# Shaping a minibinder for an exonuclease domain-containing protein

The target is an exonuclease domain-containing protein, possibly represented here by a single domain.

Target sequence: MSDIVFLDTETLGTEIDSPIWELAAIRRHADGSETPLHIFIDHEPEPWMSNPKFPDRFKDDYRARYRTDNSLTRSDAAGVLKNFLTGRPHLVGAVTNFDTERIAHQLFRPKGIGEVWNYHLIEIENQIVGYLRAVSELMSPFAVFGHKSVDELLPLPWNSNDLSRAIGVDPDEYDRHTAMGDVRRVMAQYDAIHGGNR

Its site combines a largely nonpolar helical surface (V135, L138, M139, F142), the following loop (A143 to H147) and a neighbouring patch (L153, A166, I167). The binder is a helical miniprotein of 87 residues, so every higher residue number below belongs to the target.

Starting binder: DELYEEVLKELEKMGNEEAVEALKLLQKQRERVAKRGKKSLVDEMKREALKRPLEILDEMVKNGASKEEIEEFAKALKKWLEIIKDI

Backbone model:
Amino acid sequence: MSDIVFLDTETLGTEIDSPIWELAAIRRHADGSETPLHIFIDHEPEPWMSNPKFPDRFKDDYRARYRTDNSLTRSDAAGVLKNFLTGRPHLVGAVTNFDTERIAHQLFRPKGIGEVWNYHLIEIENQIVGYLRAVSELMSPFAVFGHKSVDELLPLPWNSNDLSRAIGVDPDEYDRHTAMGDVRRVMAQYDAIHGGNR
Amino acid sequence: DELYEEVLKELEKMGNEEAVEALKLLQKQRERVAKRGKKSLVDEMKREALKRPLEILDEMVKNGASKEEIEEFAKALKKWLEIIKDI
């Protein structure tokens, strides 16, 4: 199996130019070993920290955790991440295109770096719903009448915590809204649906 | 688990080794899921699904199903248990 990389970013908002300030990743090698990456990235915090639409809980988390004395320039972060992604691995994340679009826009495109990951992104919440539907079908030959469908139990728009709990991964066991905590939660979700130890 | 023991004894008296094996495998998975408790939707779905085969075997025995009918069900049950083993 090729390497896969679990990746998450923290940003100062949801726009394409809302700065990435924290990036975490864990590369899982074919032999099962894991290599971590955890960096803070230089950026200008305004105007995003003054934006009333950016929720206070995210502003407070940023103020508590961002380390200006231990951060890389965007140029250095791009180089570090490019090297970490050698071999174009598949990325795994929650809403993975959010992270790849911002990484490409803010870090790679300004340096002339092309796509360094496999084209097939793995979005974990989509995989969870597909897994739950497959499990429901596998159980149906012996299931007793009257069960609600997966769509009725977990309707759009999906609640990330509800999806996680449905497959037995308690989101409260992880450092919520930290980049590395979110990476480790996604790893647990991936392993739960791909036959990891239960 | 009085029903499990009752059905096991009847299958043993019939000499239905295929069904005895299937029932023992079923019970092991039922016990394993029970030890997890009700932690997730997946666990709930599996726990509910694992209740039915024991009831079906009990009904087959009580209604006088042939040894061959019970063996065919037991073979299908073993295949299903293998498929869901790691869920």
């Amino acid at each position: 199996m090729s390497d896969i990389v679990f990746l998450d970013t923290e940003t100062l908002g949801t726009e394409i130019d809302s700065p990435i300030w924290e990036l975490a990743a864990i590369r899982r090698h074919a032999d099962g070993s894991e290599t971590p990456l955890h960096i803070f990235i230089d950026h200008e915090p305004e105007p995003w920290m003054s934006n009333p639409k950016f929720p206070d809980r995210f502003k407070d988390d940023y103020r508590a955790r961002y380390r200006t004395d231990n951060s890389l320039t965007r140029s250095d972060a791009a180089g570090v991440l490019k090297n970490f992604l050698t071999g174009r691995p598949h990325l795994v994340g929650a809403v993975t295109n959010f992270d790849t679009e911002r990484i490409a826009h803010q870090l790679f495109r300004p340096k002339g770096i092309g796509e360094v990951w496999n084209y097939h992104l793995i979005e974990i919440e989509n995989q969870i719903v597909g897994y739950l539907r497959a499990v429901s079908e596998l159980m149906s030959p012996f299931a007793v009448f009257g069960h609600k469908s997966v769509d009725e139990l977990l309707p759009l728009p999906w609640n990330s915590n509800d999806l996680s709990r449905a497959i037995g991964v308690d989101p409260d066991e992880y450092d919520r809204h930290t980049a590395m905590g979110d990476v480790r939660r996604v790893m647990a979700q991936y392993d739960a649906i791909h036959g990891g130890n239960r | 688990d009085e029903l499990y023991e009752e059905v096991l004894k009847e299958l043993e008296k019939m000499g239905n080794e295929e069904a005895v094996e299937a029932l023992k495998l079923l019970q092991k998975q039922r016990e394993r899921v029970a030890k997890r408790g009700k932690k997730s939707l997946v666990d709930e779905m599996k726990r509910e699904a694992l209740k039915r085969p024991l009831e079906i075997l009990d009904e087959m025995v009580k209604n006088g199903a042939s040894k061959e009918e019970i063996e065919e069900f037991a073979k299908a049950l073993k295949k299903w248990l293998e498929i869901i083993k790691d869920i």

The binder initially meets the site through helices 3 and 4 and its last residue. All structures, and all verdicts on whether binding rises, falls or holds, are computed rather than measured. Each candidate derives from the incumbent, the best design so far.

## Candidate 1

Under E to T at position 48, R to Q at 52, and I to L at both 56 and 87, predicted affinity goes down. The terminal L87 adds contact with Y131, and position 48 trades H147 for F145. However, binder V42 loses I167 and M45 loses V135, which may outweigh the gains. The starting design remains the incumbent.

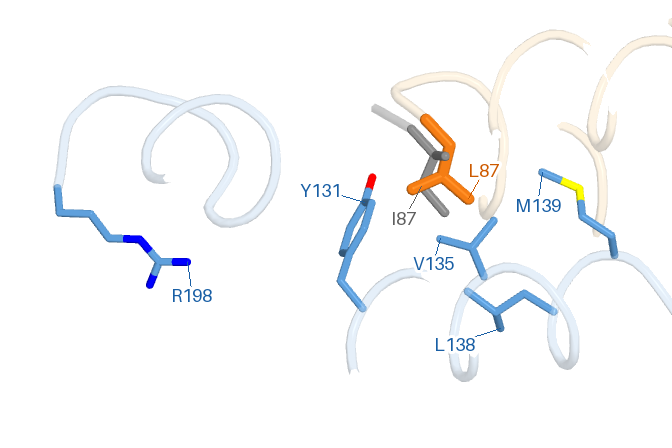
I to L at position 87 beside Y131, V135 and M139, with the old side chain gray, the new one orange and target residues blue. Dashes in these pictures mark polar contacts in a single prediction; the text goes by what most predictions agree on, which may be fewer bonds.

## Candidate 2

The variant with E to F at position 48 and I to T at 84 is compared with the incumbent, and its predicted binding is worse. F48 rests against V144 instead of H147. In helix 4, T84 still meets M139, but a smaller, more polar side chain may suit that methionine less well.

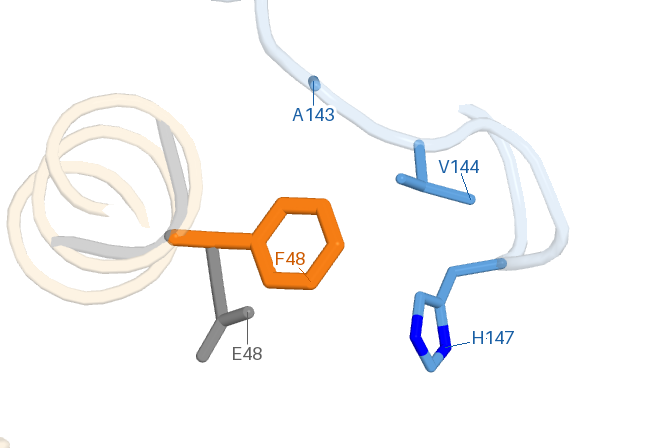
E to F at position 48, with target A143, V144 and H147.

## Candidate 3

The variant with E to R at position 6 and R to G at 52, set against the incumbent, is predicted to bind more strongly. Position 6, in helix 1, has no steady target contact either way. In helix 3, R52 lies against F142, whereas glycine only grazes F142 and V144. Removing bulk may ease the approach to the target loop, though neither substitution is tested alone. Both carry forward.

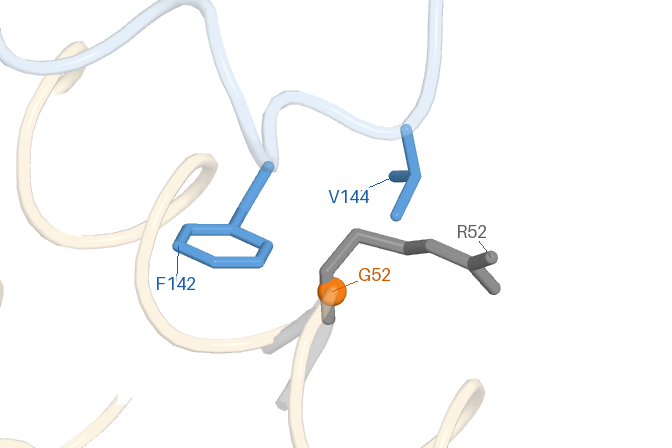
R to G at position 52, with target F142 and V144.

## Candidate 4

The predicted outcome of M to S at position 45 and E to L at 55 is a loss in binding. M45 lies across V135 and S136, while the short, polar serine scarcely reaches that helix. New contacts from L55 to V144 and from D86 to R198 apparently fail to compensate.

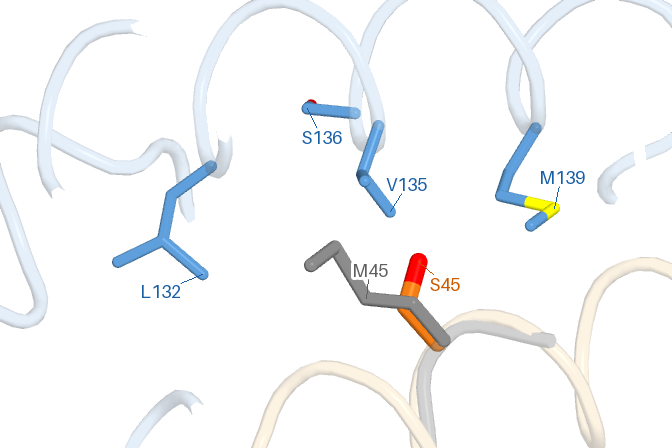
M to S at position 45, with target V135, S136 and M139.

## Candidate 5

Under E to D at position 48 and K to Q at 51, modelled affinity goes up. The incumbent's E48 rests on F145. The shorter aspartate fits against A143, V144 and F145 and hydrogen-bonds to the backbone of V144, F145 and G146. A carboxylate cupped by backbone amides plausibly explains the gain, although Q51 also settles against V144. Both substitutions are kept.

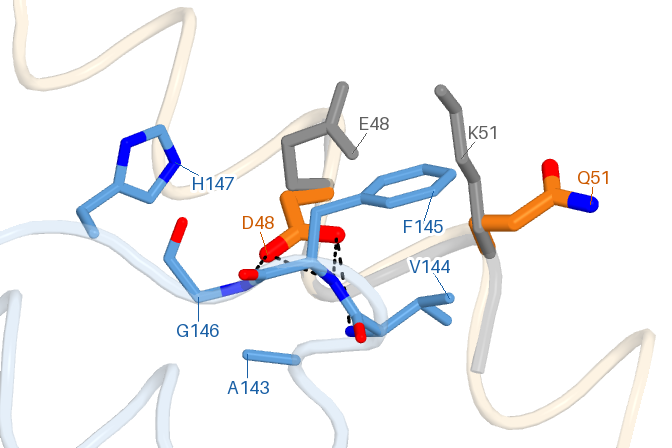
E to D at position 48 and K to Q at 51, with target A143 to H147.

## Candidate 6

The variant with R to K at position 32, V to R at 42, P to V at 53 and E to Q at 71 is weighed against the incumbent, and its computed binding is better. R42 keeps valine's contact with I167 and backbone bond to A166. Its long stem also reaches Y131, and it hydrogen-bonds to N197 and the I167 backbone.

K32 meets R198, V53 stays on F142, and Q71 has no steady contact. Binder R36 and D86 gain hydrogen bonds with N197. Credit cannot be apportioned, and all four substitutions carry forward.

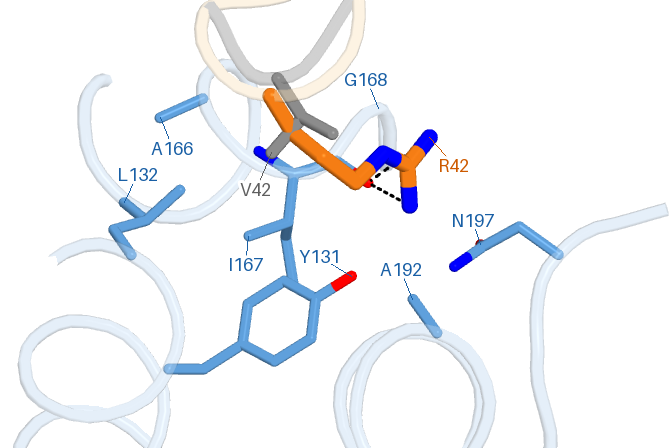
V to R at position 42, with target Y131, A166, I167 and N197.

## Candidate 7

The variant with K to T at position 46 and I to L at 87 is expected to bind more weakly than the incumbent. T46 retains M139, but L87 exchanges it for Y131. Binder M45 also loses M139, and R36 and R42 lose their bonds to N197. Thinner coverage of both target residues may be the cost.

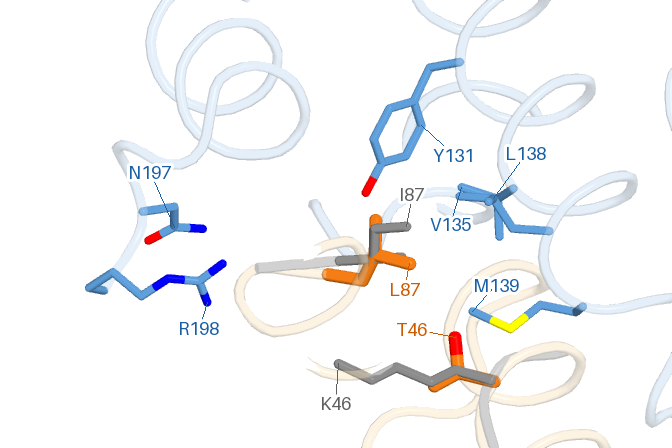
I to L at position 87 and K to T at 46, with target Y131, V135 and M139.

## Candidate 8

The modelled outcome of L to A at position 41, R to K at 42, D to A at 86 and I to M at 87 is a large loss in binding. The binder adopts a different pose: position 41 leaves L153 and A166, K42 and A86 lack steady partners, and M87 moves to L138. Several anchors have probably been weakened together.

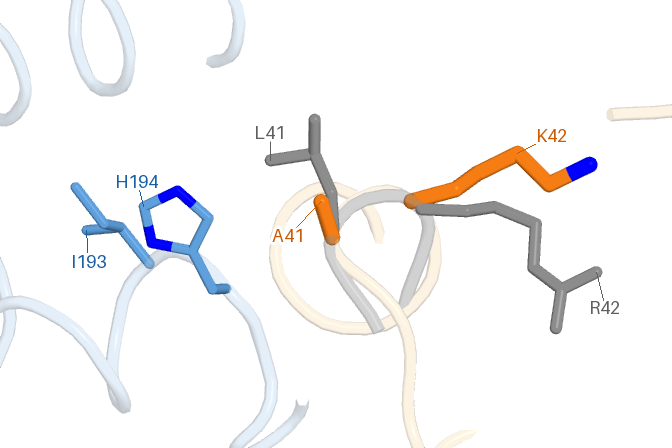
R to K at position 42 and L to A at 41, with target I193 and H194 and the old binder overlaid on the new pose.

## Candidate 9

Under S to D at position 40, Q to M at 51, I to Q at 83 and I to G at 87, predicted affinity falls sharply. The pose shifts, and none of the new residues holds a steady contact. Losing the isoleucines that cover V135, L138 and M139 is a plausible cause, though position 40 also leaves A166.

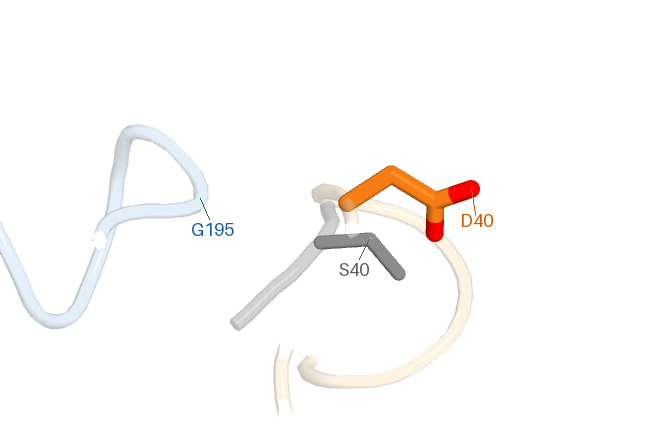
S to D at position 40, with target G195 and the old binder overlaid on the new pose.

## Candidate 10

The variant with R to Q at position 36, K to V at 38, D to S at 48 and V to S at 53 is compared with the incumbent, and its modelled binding is far worse. S53 still meets F142. Gone are the R36 bond to N197, the K38 salt bridge with E173 and the D48 bonds to the target loop, suggesting that these polar links matter collectively.

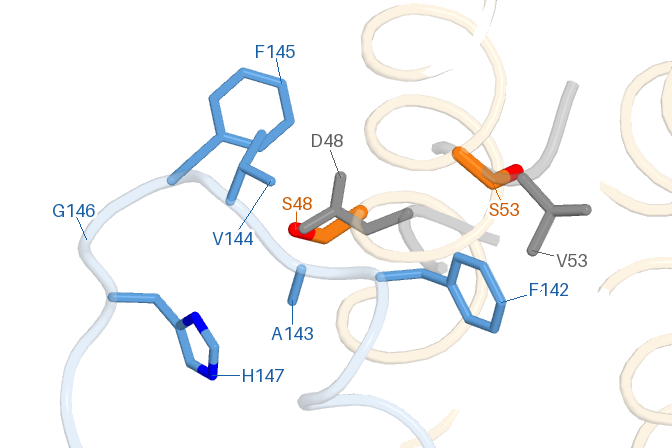
D to S at position 48 and V to S at 53, with target F142 to H147.

## Candidate 11

The variant with K to Y at position 38, E to D at 44, K to R at 46 and I to V at 84, set against the incumbent, is predicted to be a much weaker binder. R46 and V84 keep M139, but the smaller valine loses L138, and position 44 loses its faint contact with H147. Uncharged Y38 cannot form the salt bridge with E173, which may contribute alongside lost bonds to N197.

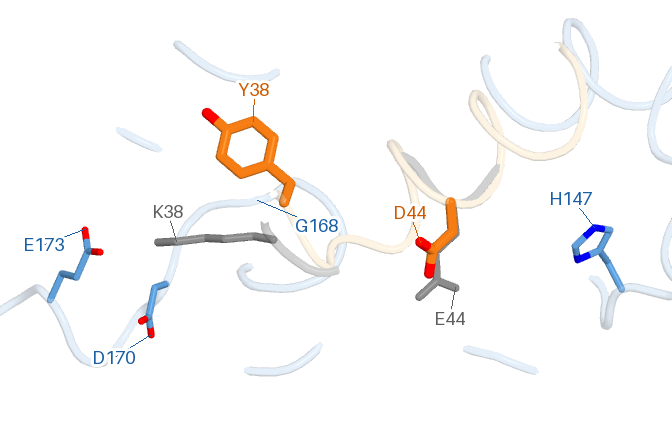
K to Y at position 38 and E to D at 44, with target H147, G168 and E173.

## Candidate 12

The computed outcome of R to I at position 42 and D to T at 86 is a large loss in binding. I42 lies against Y131, L132 and I167, but its side chain cannot hydrogen-bond. Position 86 loses its backbone bond to N197, and the R36 and K38 links also lapse. Nonpolar contact seems a poor replacement for this network.

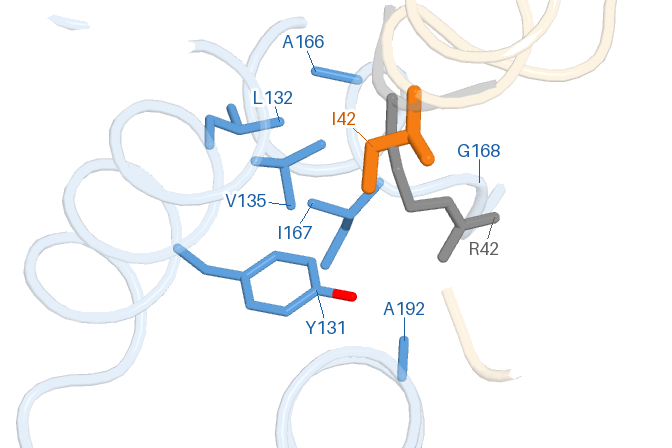
R to I at position 42, with target Y131, L132 and I167.

## Candidate 13

Under L to Y at position 8, R to V at 42, Q to E at 71 and I to V at 87, expected affinity goes down. Positions 8 and 71 make no steady contact, and V87 retains V135 and M139. The likeliest cause is position 42, where valine gives up Y131, N197 and the hydrogen bond to I167.

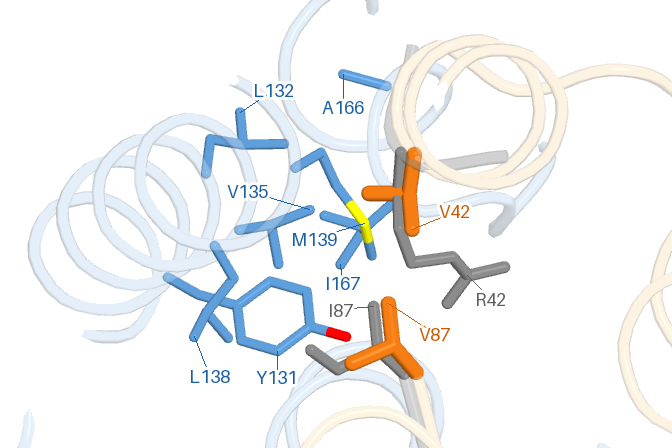
R to V at position 42 and I to V at 87, with target Y131, V135, M139 and I167.

## Candidate 14

The variant with R to K at position 42 and G to N at 52 is weighed against the incumbent, and its predicted binding is far worse. Lysine keeps the charge and a bond to N197 but loses I167. N52 gains contact with F142 and V144, including a hydrogen bond, while M45 loses M139 and H147. Bulk at 52 may displace helix 3, though either substitution could be responsible.

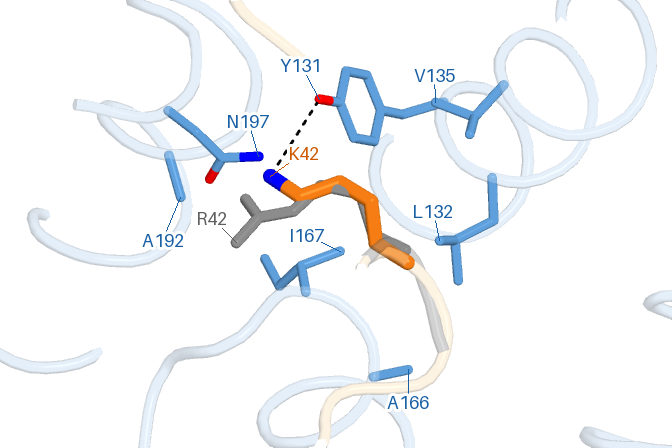
R to K at position 42, with target Y131, I167 and N197.

## Candidate 15

The variant with E to G at position 55 and I to D at 84 is predicted to bind far more weakly than the incumbent. No reliable placement emerges, so contacts cannot explain the result. Aspartate would put a charge against nonpolar L138 and M139, and glycine could destabilize helix 3.

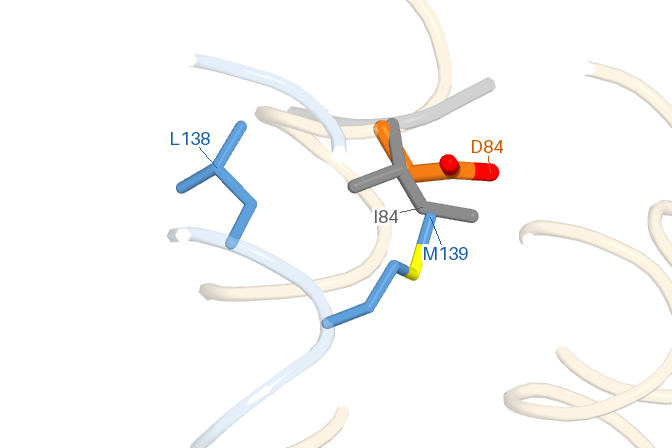
I to D at position 84, with target L138 and M139.

## Candidate 16

The expected outcome of K to R at position 38, D to E at 48, Q to L at 51 and I to A at 84 is a large loss in binding. Although their charges are preserved, R38 loses E173 and E48 loses the loop hydrogen bonds, suggesting that geometry matters. L51 has no steady partner, and A84 hardly reaches L138 and M139.

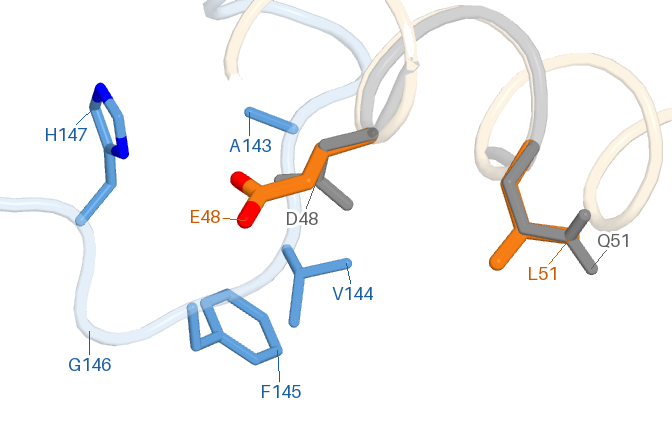
D to E at position 48 and Q to L at 51, with target A143 to H147.

## Candidate 17

Under S to D at position 40 and G to V at 52, computed affinity drops steeply. In the loop before helix 3, D40 gains a bond to the G168 backbone and a salt bridge with R198, while V52 meets V144. Yet R42 loses its bonds to A166 and N197, so the new contacts may come at the expense of better ones.

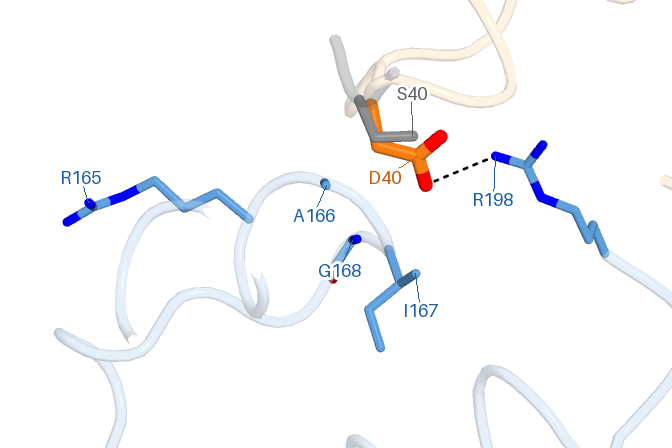
S to D at position 40, with target A166, G168 and R198.

## The resulting design

Candidate 6 is the overall best, with predicted binding far better than the start. It combines its own substitutions with those of candidates 3 and 5.

Final binder: DELYERVLKELEKMGNEEAVEALKLLQKQREKVAKRGKKSLRDEMKRDALQGVLEILDEMVKNGASKEEIQEFAKALKKWLEIIKDI

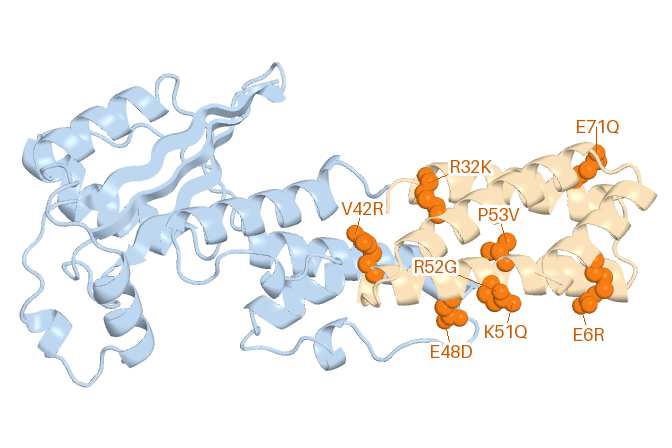
The final complex, with the target pale blue, the binder pale orange and side chains that differ from the start as orange spheres.

## What the target wants from a binder

The predictions favor nonpolar cover for the target's helices: binder M45, A49, I83, I84 and I87 over V135, L138 and M139; V53, I56 and W80 around F142; and L41 on L153 and A166.

Around that core, they favor closely fitted polar groups: a short carboxylate at position 48 for the target's loop backbone, arginine at 42 for I167 and N197, and lysine at 38 for E173, supported by R36 and the D86 backbone at N197. Glycine is favored at 52.

Most of these preferences are inferred from combined substitutions. With that caution, the predictions argue against small or polar replacements at 45, 83, 84 and 87, bulk at 52 and aspartate at 40, and against assuming that a side chain of the same charge will serve at 38, 42 or 48.